# Side chains at a nanobody interface

The target is a STAS/SEC14 domain-containing protein from Haloferacaceae.

Target sequence: MSADVYRYGIVDGVAVFDLTEFEISGDTLLEEFFGTVQNVFVRPDVTASVFVLGDEGGISKRFFQRFDFLVSRIEGYEIGRVALVGPSAKQVALRGRFRGSDVIVETPETPQEAMDWARA

Starting nanobody, numbered sequentially along its chain: DVQLVESGGGLVQAGGSLRLSCAASGFTISDSTMYWGRQAPGKGREWVSGIVASNGNTAYASSVKGRFTISRDNAKNTLYLQMNNLKPEDTALYYCAKRKGYGTRELYWGQGTQVTVSS

Structure prediction before any mutation:
């Protein structure tokens, strides 16, 4: 509960969401998180995003549903690149949700690699 | 040719209201995410608000949230910014904008309309 927070920032046109202490296996603060993502993605100085996923837990059904909704709208935000950093199982699971999207998705090993790729 | 023409600026007392308009031509406004930005004298441009192309979702800078409302009229191809409870720090040249291309930070900007809020 007290460790179930997310952080975010915008660095050089990339919206970075730090979910390493944010529990995506449950539903706590999920609507607030996705509301924040939408508010950030509308910004004209944001063209790419990095999600840094935590090592613990899985991904809830409701997280997938909200993520799918975000992805279905992602071209409207004009976000061109998304990087997913974290355990390979989470990378694979979330990468698959972009099937059919024009967004370029990568699964770098580190947040720095993700940032370097996303700003290119 | 893409053109963005802002209007509706002026001098207003603190606590007052103004509605800015941005007439768009050369593209369909509902097909693009549209933005308002502003630039105070001697300062850089600041993002104010945006409205997403497809679903109309809106977002605001924290300094204007709850006071400003972005909207559009697709039939008139016009973007609006309703500004309420204006403060002297809102004094700026206000621009509407759109991206030049998908996934780029390069923007088309209008010429701007001046808003001056007196105390």

Every structure here is computed, and every verdict on binding is inferred from those models rather than measured.

## The CDR3 and CDR2 loops

Problem 1. Compare the Arg105Lys variant, altered in the binder's CDR3, with the starting baseline: which is predicted to bind more tightly?

Solution. The baseline is, so Arg105 stays. The arginine rests against target Gly13, Asp45 and Thr47, while the lysine variant has no reliable modelled pose. Both side chains are positive, which suggests that this loop surface needs arginine's reach or its flat guanidinium group.

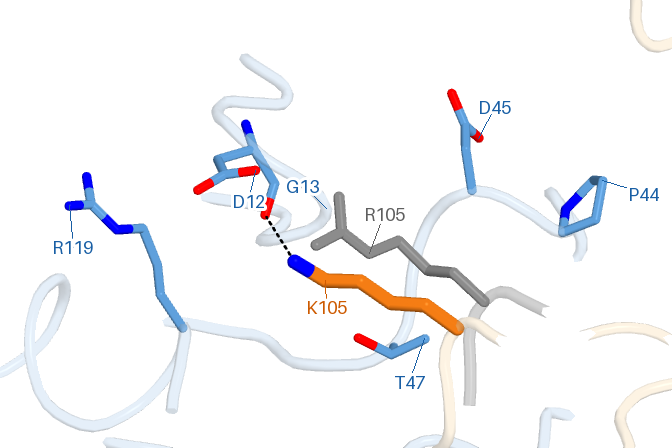
Arg105Lys near target Gly13, Asp45 and Thr47, with the old side chain gray, the new one orange and target residues blue. These views use one predicted model apiece and draw its polar contacts as dashes; some don't hold up in repeat predictions, and the text doesn't count them.

Problem 2. Does Asn55Trp, in CDR2, impair predicted binding?

Solution. No, it improves it, and the variant becomes the baseline. Asn55 lies against Arg73 on a target helix; tryptophan keeps that contact and also covers Gly76. Glycine leaves the helix backbone exposed, and a broad indole ring may gain by lying over it.

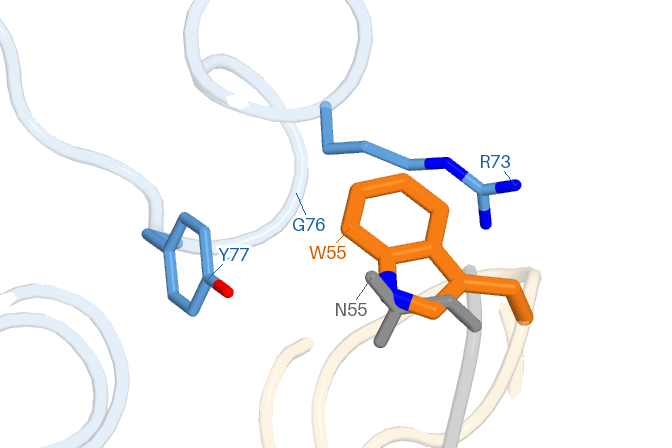
Asn55Trp beside target Arg73, Gly76 and Tyr77.

Problem 3. Is Tyr102Phe, in CDR3, expected to make the binder stickier?

Solution. No, predicted binding is about the same, and the baseline keeps tyrosine. Either ring touches target Glu75, Glu78, Ile79 and Gly80. Removing the hydroxyl costs a hydrogen bond to the Ile79 backbone, but that bond seems worth little, perhaps because water can satisfy the same groups.

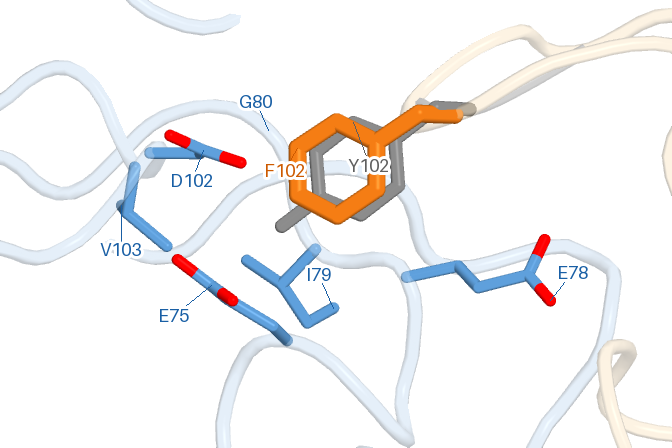
Tyr102Phe with target Glu75, Glu78, Ile79 and Gly80.

Problem 4. Does Arg99Asn, also in CDR3, favor or disfavor binding in the model?

Solution. It strongly disfavors predicted binding and is dropped. Arg99 hydrogen-bonds to the backbone of target Arg43, Pro44 and Val46, lies against Pro44 and Glu78, and forms a salt bridge with Glu78. The asparagine variant cannot be placed with confidence. A short, neutral amide probably cannot span these target loops or answer the glutamate's charge.

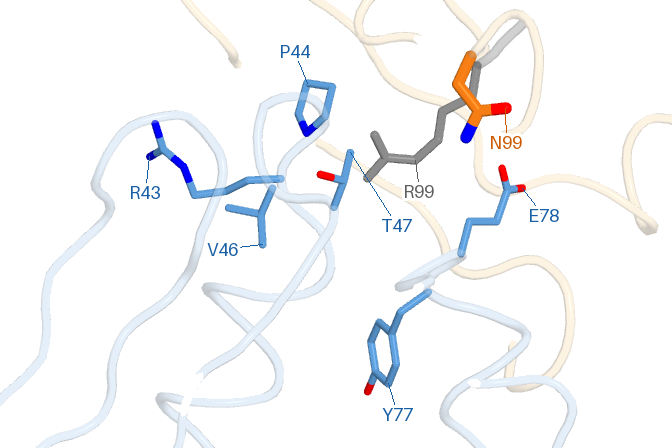
Arg99Asn, laid onto the earlier design's pose, among target Arg43, Pro44, Val46 and Glu78.

Problem 5. Set the CDR2 variant Asn57Asp beside the baseline: which is expected to hold the target more tightly?

Solution. The variant is, and Asp57 is carried forward. In the baseline, Asn57 leans on target Gln38. Aspartate forms a salt bridge with target Arg73 and a hydrogen bond with Tyr77. The side chains are nearly the same size, so the added charge is the likely benefit.

Other contacts shift too. The backbones of binder Tyr60 and Gly103 gain hydrogen bonds to target Asn39 and Glu78 respectively, while the backbone of binder Thr33 loses its bond to Glu78. Binder Tyr102 leaves target Ile79 and bonds to the Glu75 backbone.

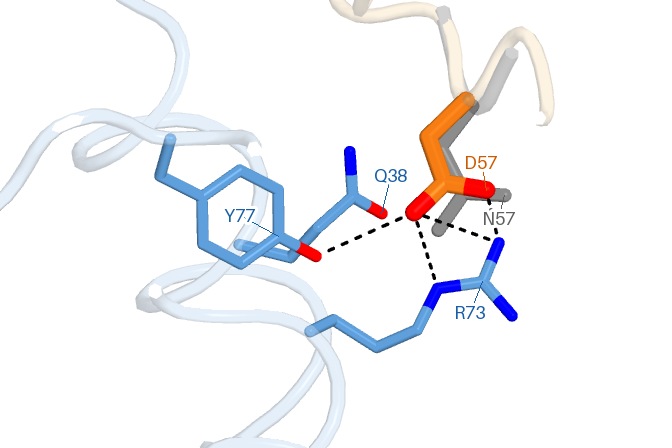
Asn57Asp with target Gln38, Arg73 and Tyr77.

## Around target Val42, Pro44 and Glu78

Problem 6. Is Leu107Lys, in CDR3, predicted to impair binding?

Solution. Yes, severely, so leucine remains. Leu107 sits against the nonpolar ring of target Pro44, and with lysine the model finds no convincing arrangement. Target Asp45 is next in the chain, but a flexible, charged side chain appears to be a poor exchange for hydrophobic contact with the proline.

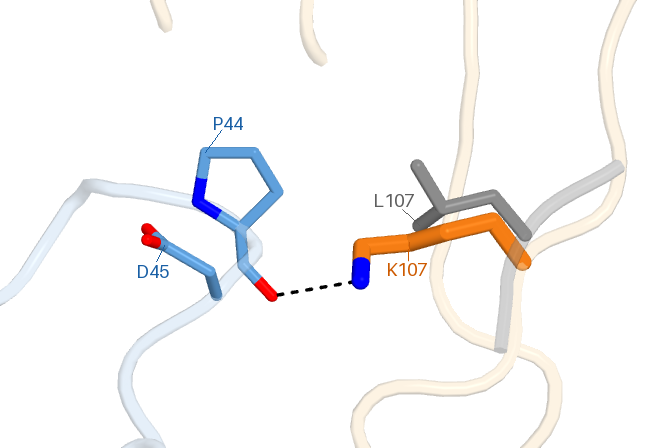
Leu107Lys beside target Pro44 and Asp45.

Problem 7. Is Val52Ile + Thr58Asn, both in CDR2, likely to make the binder stickier?

Solution. No, it is predicted to be far less sticky, and neither replacement is kept. Val52 nestles among target Val42, Gly76 and Tyr77, while Thr58 hydrogen-bonds through its backbone to target Gln38. The variant's pose is too uncertain to read. Isoleucine might crowd a snug site, or asparagine might disturb the local backbone, but this trial cannot separate the two.

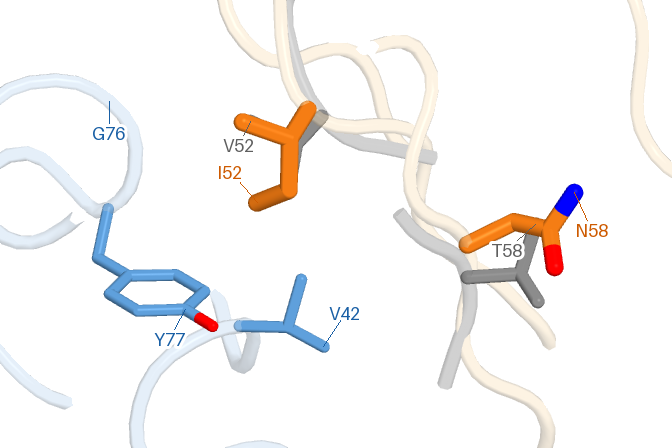
Val52Ile + Thr58Asn, shown with target Val42, Gly76 and Tyr77.

Problem 8. Does Arg99Phe favor computed binding or disfavor it?

Solution. It disfavors it heavily, and the baseline stands. No trustworthy pose emerges. Phenylalanine offers bulk that asparagine lacks, yet its ring can neither donate hydrogen bonds to the target backbone around Pro44 nor pair with Glu78. Filling the space is apparently not enough.

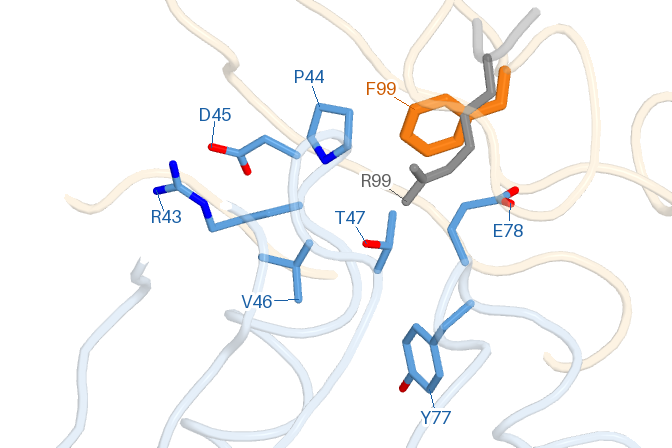
Arg99Phe among target Arg43, Pro44, Val46 and Glu78.

Problem 9. Compare the CDR3 variant Gly103Arg with the baseline: which has the tighter predicted binding?

Solution. The variant does, by a wide margin, and it becomes the baseline. Gly103 offers only a backbone hydrogen bond to target Glu78. Arginine keeps it, stretches along target Glu78, Ile79 and Gly80, bonds to the Ile79 backbone and forms a salt bridge with the target's Asp102.

The binder's Tyr102 loses its bond to the target Glu75 backbone. That seems a small price for a long, positive side chain on an acidic patch.

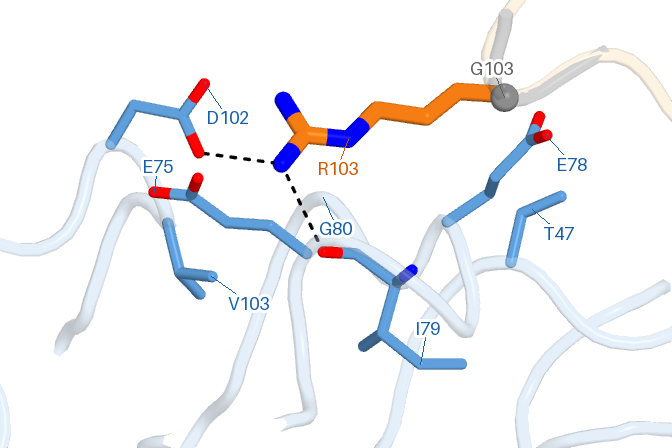
Gly103Arg with target Glu78, Ile79, Gly80 and Asp102.

Problem 10. Does Arg99Tyr impair binding in the model?

Solution. Yes, predicted binding falls sharply, and arginine is retained. The variant gives no dependable pose. Tyrosine adds a polar tip to the aromatic ring, but a neutral hydroxyl is unlikely to replace both arginine's bonds to the target backbone and its salt bridge with Glu78.

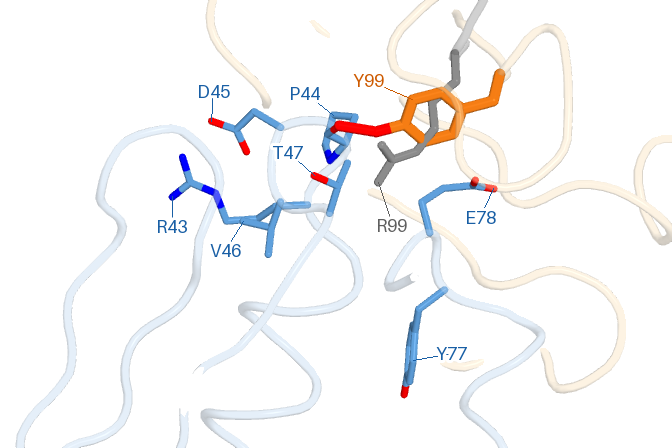
Arg99Tyr among target Arg43, Pro44, Val46 and Glu78.

Problem 11. Should we expect Arg99Gly to make the binder stickier?

Solution. No, it is computed to be much less sticky and is set aside. Its placement on the target is unresolved. Glycine has no side chain to clash, so crowding alone is an unlikely explanation for the results at this position. What the replacements share is the loss of arginine's charged, hydrogen-bonding tip.

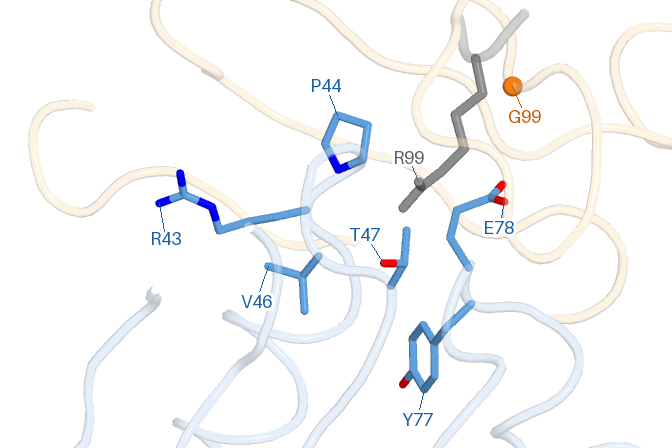
Arg99Gly with target Arg43, Pro44, Val46 and Glu78.

## CDR1 and its neighboring loops

Problem 12. Does Thr33Asn, in CDR1, favor or disfavor predicted binding?

Solution. It favors it, and Asn33 joins the baseline. Thr33 by now only grazes target Gly76 and Glu78, whereas asparagine hydrogen-bonds to the Gly76 backbone. Its amide reaches farther than threonine's hydroxyl, which may suit the exposed backbone near the helix end. The gain comes even though binder Tyr35 loses its bond to the target Val42 backbone and its contact with Val42 and Arg43.

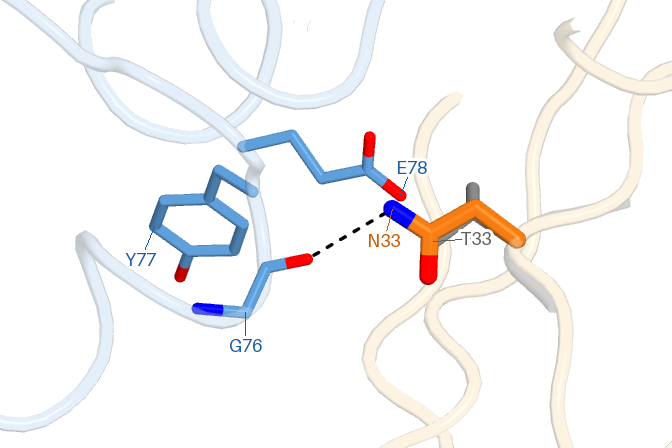
Thr33Asn beside target Gly76, Tyr77 and Glu78.

Problem 13. Which is predicted to bind more tightly, the baseline or Ile29Phe + Trp55Asn, altered in CDR1 and CDR2?

Solution. The variant is, and both replacements are carried forward. Neither residue at binder position 29 touches the target steadily. Returning position 55 to asparagine keeps contact with target Arg73 but gives up Gly76. Elsewhere, binder Asn33 gains a hydrogen bond to target Glu78, binder Arg99 bonds to that residue's backbone, and binder Asp57 meets target Gln38.

Contacts at the replaced positions do not explain the gain, especially as tryptophan beats asparagine in trial 2. Phe29 might reshape the loops from within, but neither replacement is isolated here.

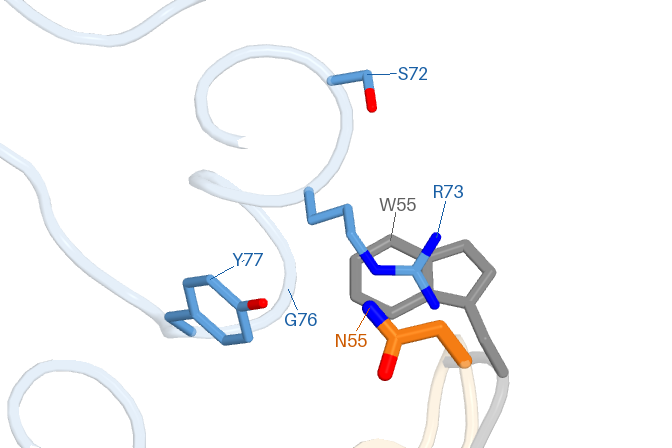
Trp55Asn near target Ser72, Arg73, Gly76 and Tyr77.

Problem 14. On this baseline, is Arg99Tyr expected to impair binding?

Solution. Yes, greatly, and Arg99 stays. This time the variant's contacts can be read. Tyrosine still touches target Pro44 and Glu78 and bonds to the Pro44 backbone, but the salt bridge and the bonds to the backbone of Arg43, Val46 and Glu78 are gone.

Binder Tyr102 trades contact with target Glu78 for a hydrogen bond to target Asp102, and the backbone of binder Asn55 bonds to target Arg73. These gains evidently fall short, supporting the idea that arginine's polar network is what matters.

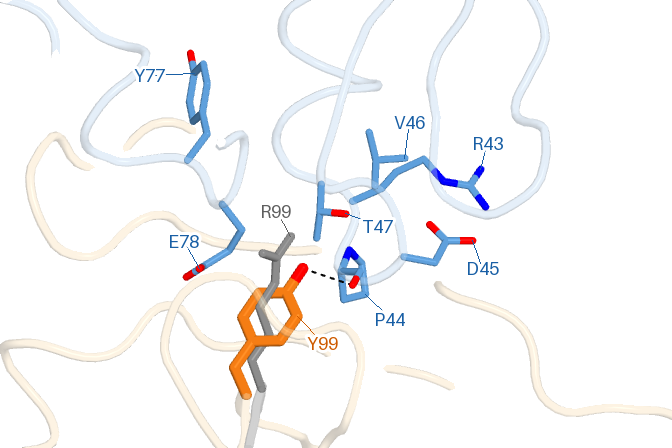
Arg99Tyr with target Arg43, Pro44, Val46 and Glu78.

Problem 15. With Arg103 now beside it in the binder, is Tyr102Phe likely to make the design stickier?

Solution. No, predicted binding is again essentially unchanged, and the baseline holds. Both rings rest on target Glu78, so the hydroxyl still seems dispensable. Binder Arg99 loses its salt bridge and its bonds to the backbone of target Pro44 and Glu78 at no evident cost, a caution against treating any single modelled bond as essential.

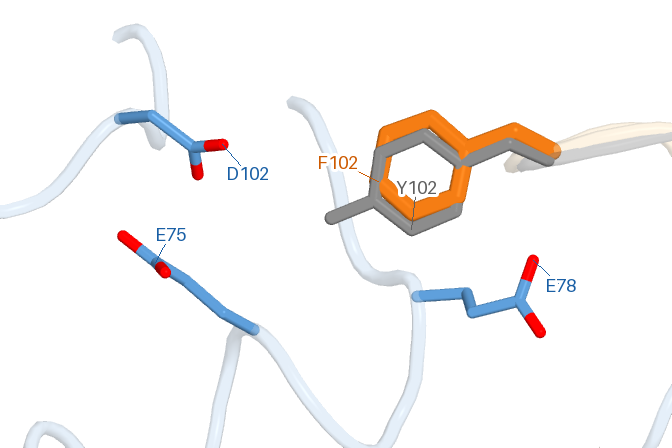
Tyr102Phe near target Glu75, Glu78 and Asp102.

Problem 16. Does Ser54Lys + Thr104Ser, in CDR2 and CDR3, favor or disfavor modelled binding?

Solution. Neither, it seems, and the pair is not adopted. Ser54 only brushes target Gly76; lysine settles against it and forms a salt bridge with Glu75. Thr104 skims target Pro44 and Thr47, and serine skims only Pro44.

The backbone of binder Asn55 gains a bond to target Arg73 and binder Arg105 meets target Thr47, while binder Arg99 loses its bond to the target Glu78 backbone. The new salt bridge may barely repay the cost of shedding water, or the replacements may offset each other.

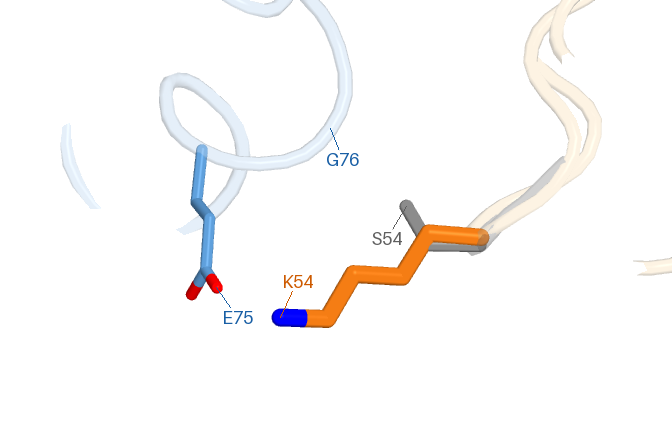
Ser54Lys beside target Glu75 and Gly76.

## The interface as a whole

The best design is the baseline from trial 13, which is predicted to bind far better than the start and has a confidently modelled interface. It carries Ile29Phe + Thr33Asn + Asn57Asp + Gly103Arg, with position 55 back at asparagine.

Final sequence: DVQLVESGGGLVQAGGSLRLSCAASGFTFSDSNMYWGRQAPGKGREWVSGIVASNGDTAYASSVKGRFTISRDNAKNTLYLQMNNLKPEDTALYYCAKRKGYRTRELYWGQGTQVTVSS

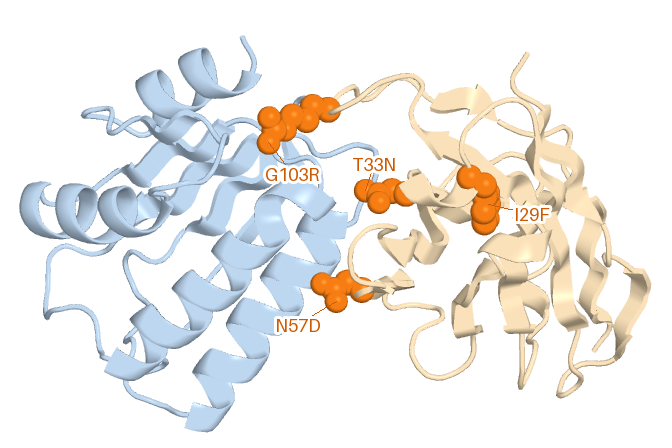
The final complex, with the target pale blue, the binder pale orange and side chains that differ from the start as orange spheres.

What, then, does this target want? The predictions favor CDR3 arginines facing its acidic side chains and exposed loop backbone. Binder Arg99 links the target's Pro44 loop to Glu78, and Arg103 reaches along target Ile79 and Gly80 to Asp102. At binder position 105, arginine is preferred to lysine.

Along the target helices, the models favor an aspartate at binder position 57 for target Arg73 and Tyr77, and an asparagine at 33 for target Gly76 and Glu78. Binder Tyr35, Trp47 and Leu107 supply nonpolar contact around target Pro44, as do binder Val52 and Ala59 at target Val42. Binder position 102 accepts either tyrosine or phenylalanine, and the better choice at 55 may depend on the rest of the design.

The predictions argue against exchanging binder Arg99 for a small or aromatic residue, putting lysine in place of Leu107, or combining Val52Ile + Thr58Asn. They also give no reason to assume that every added salt bridge will help.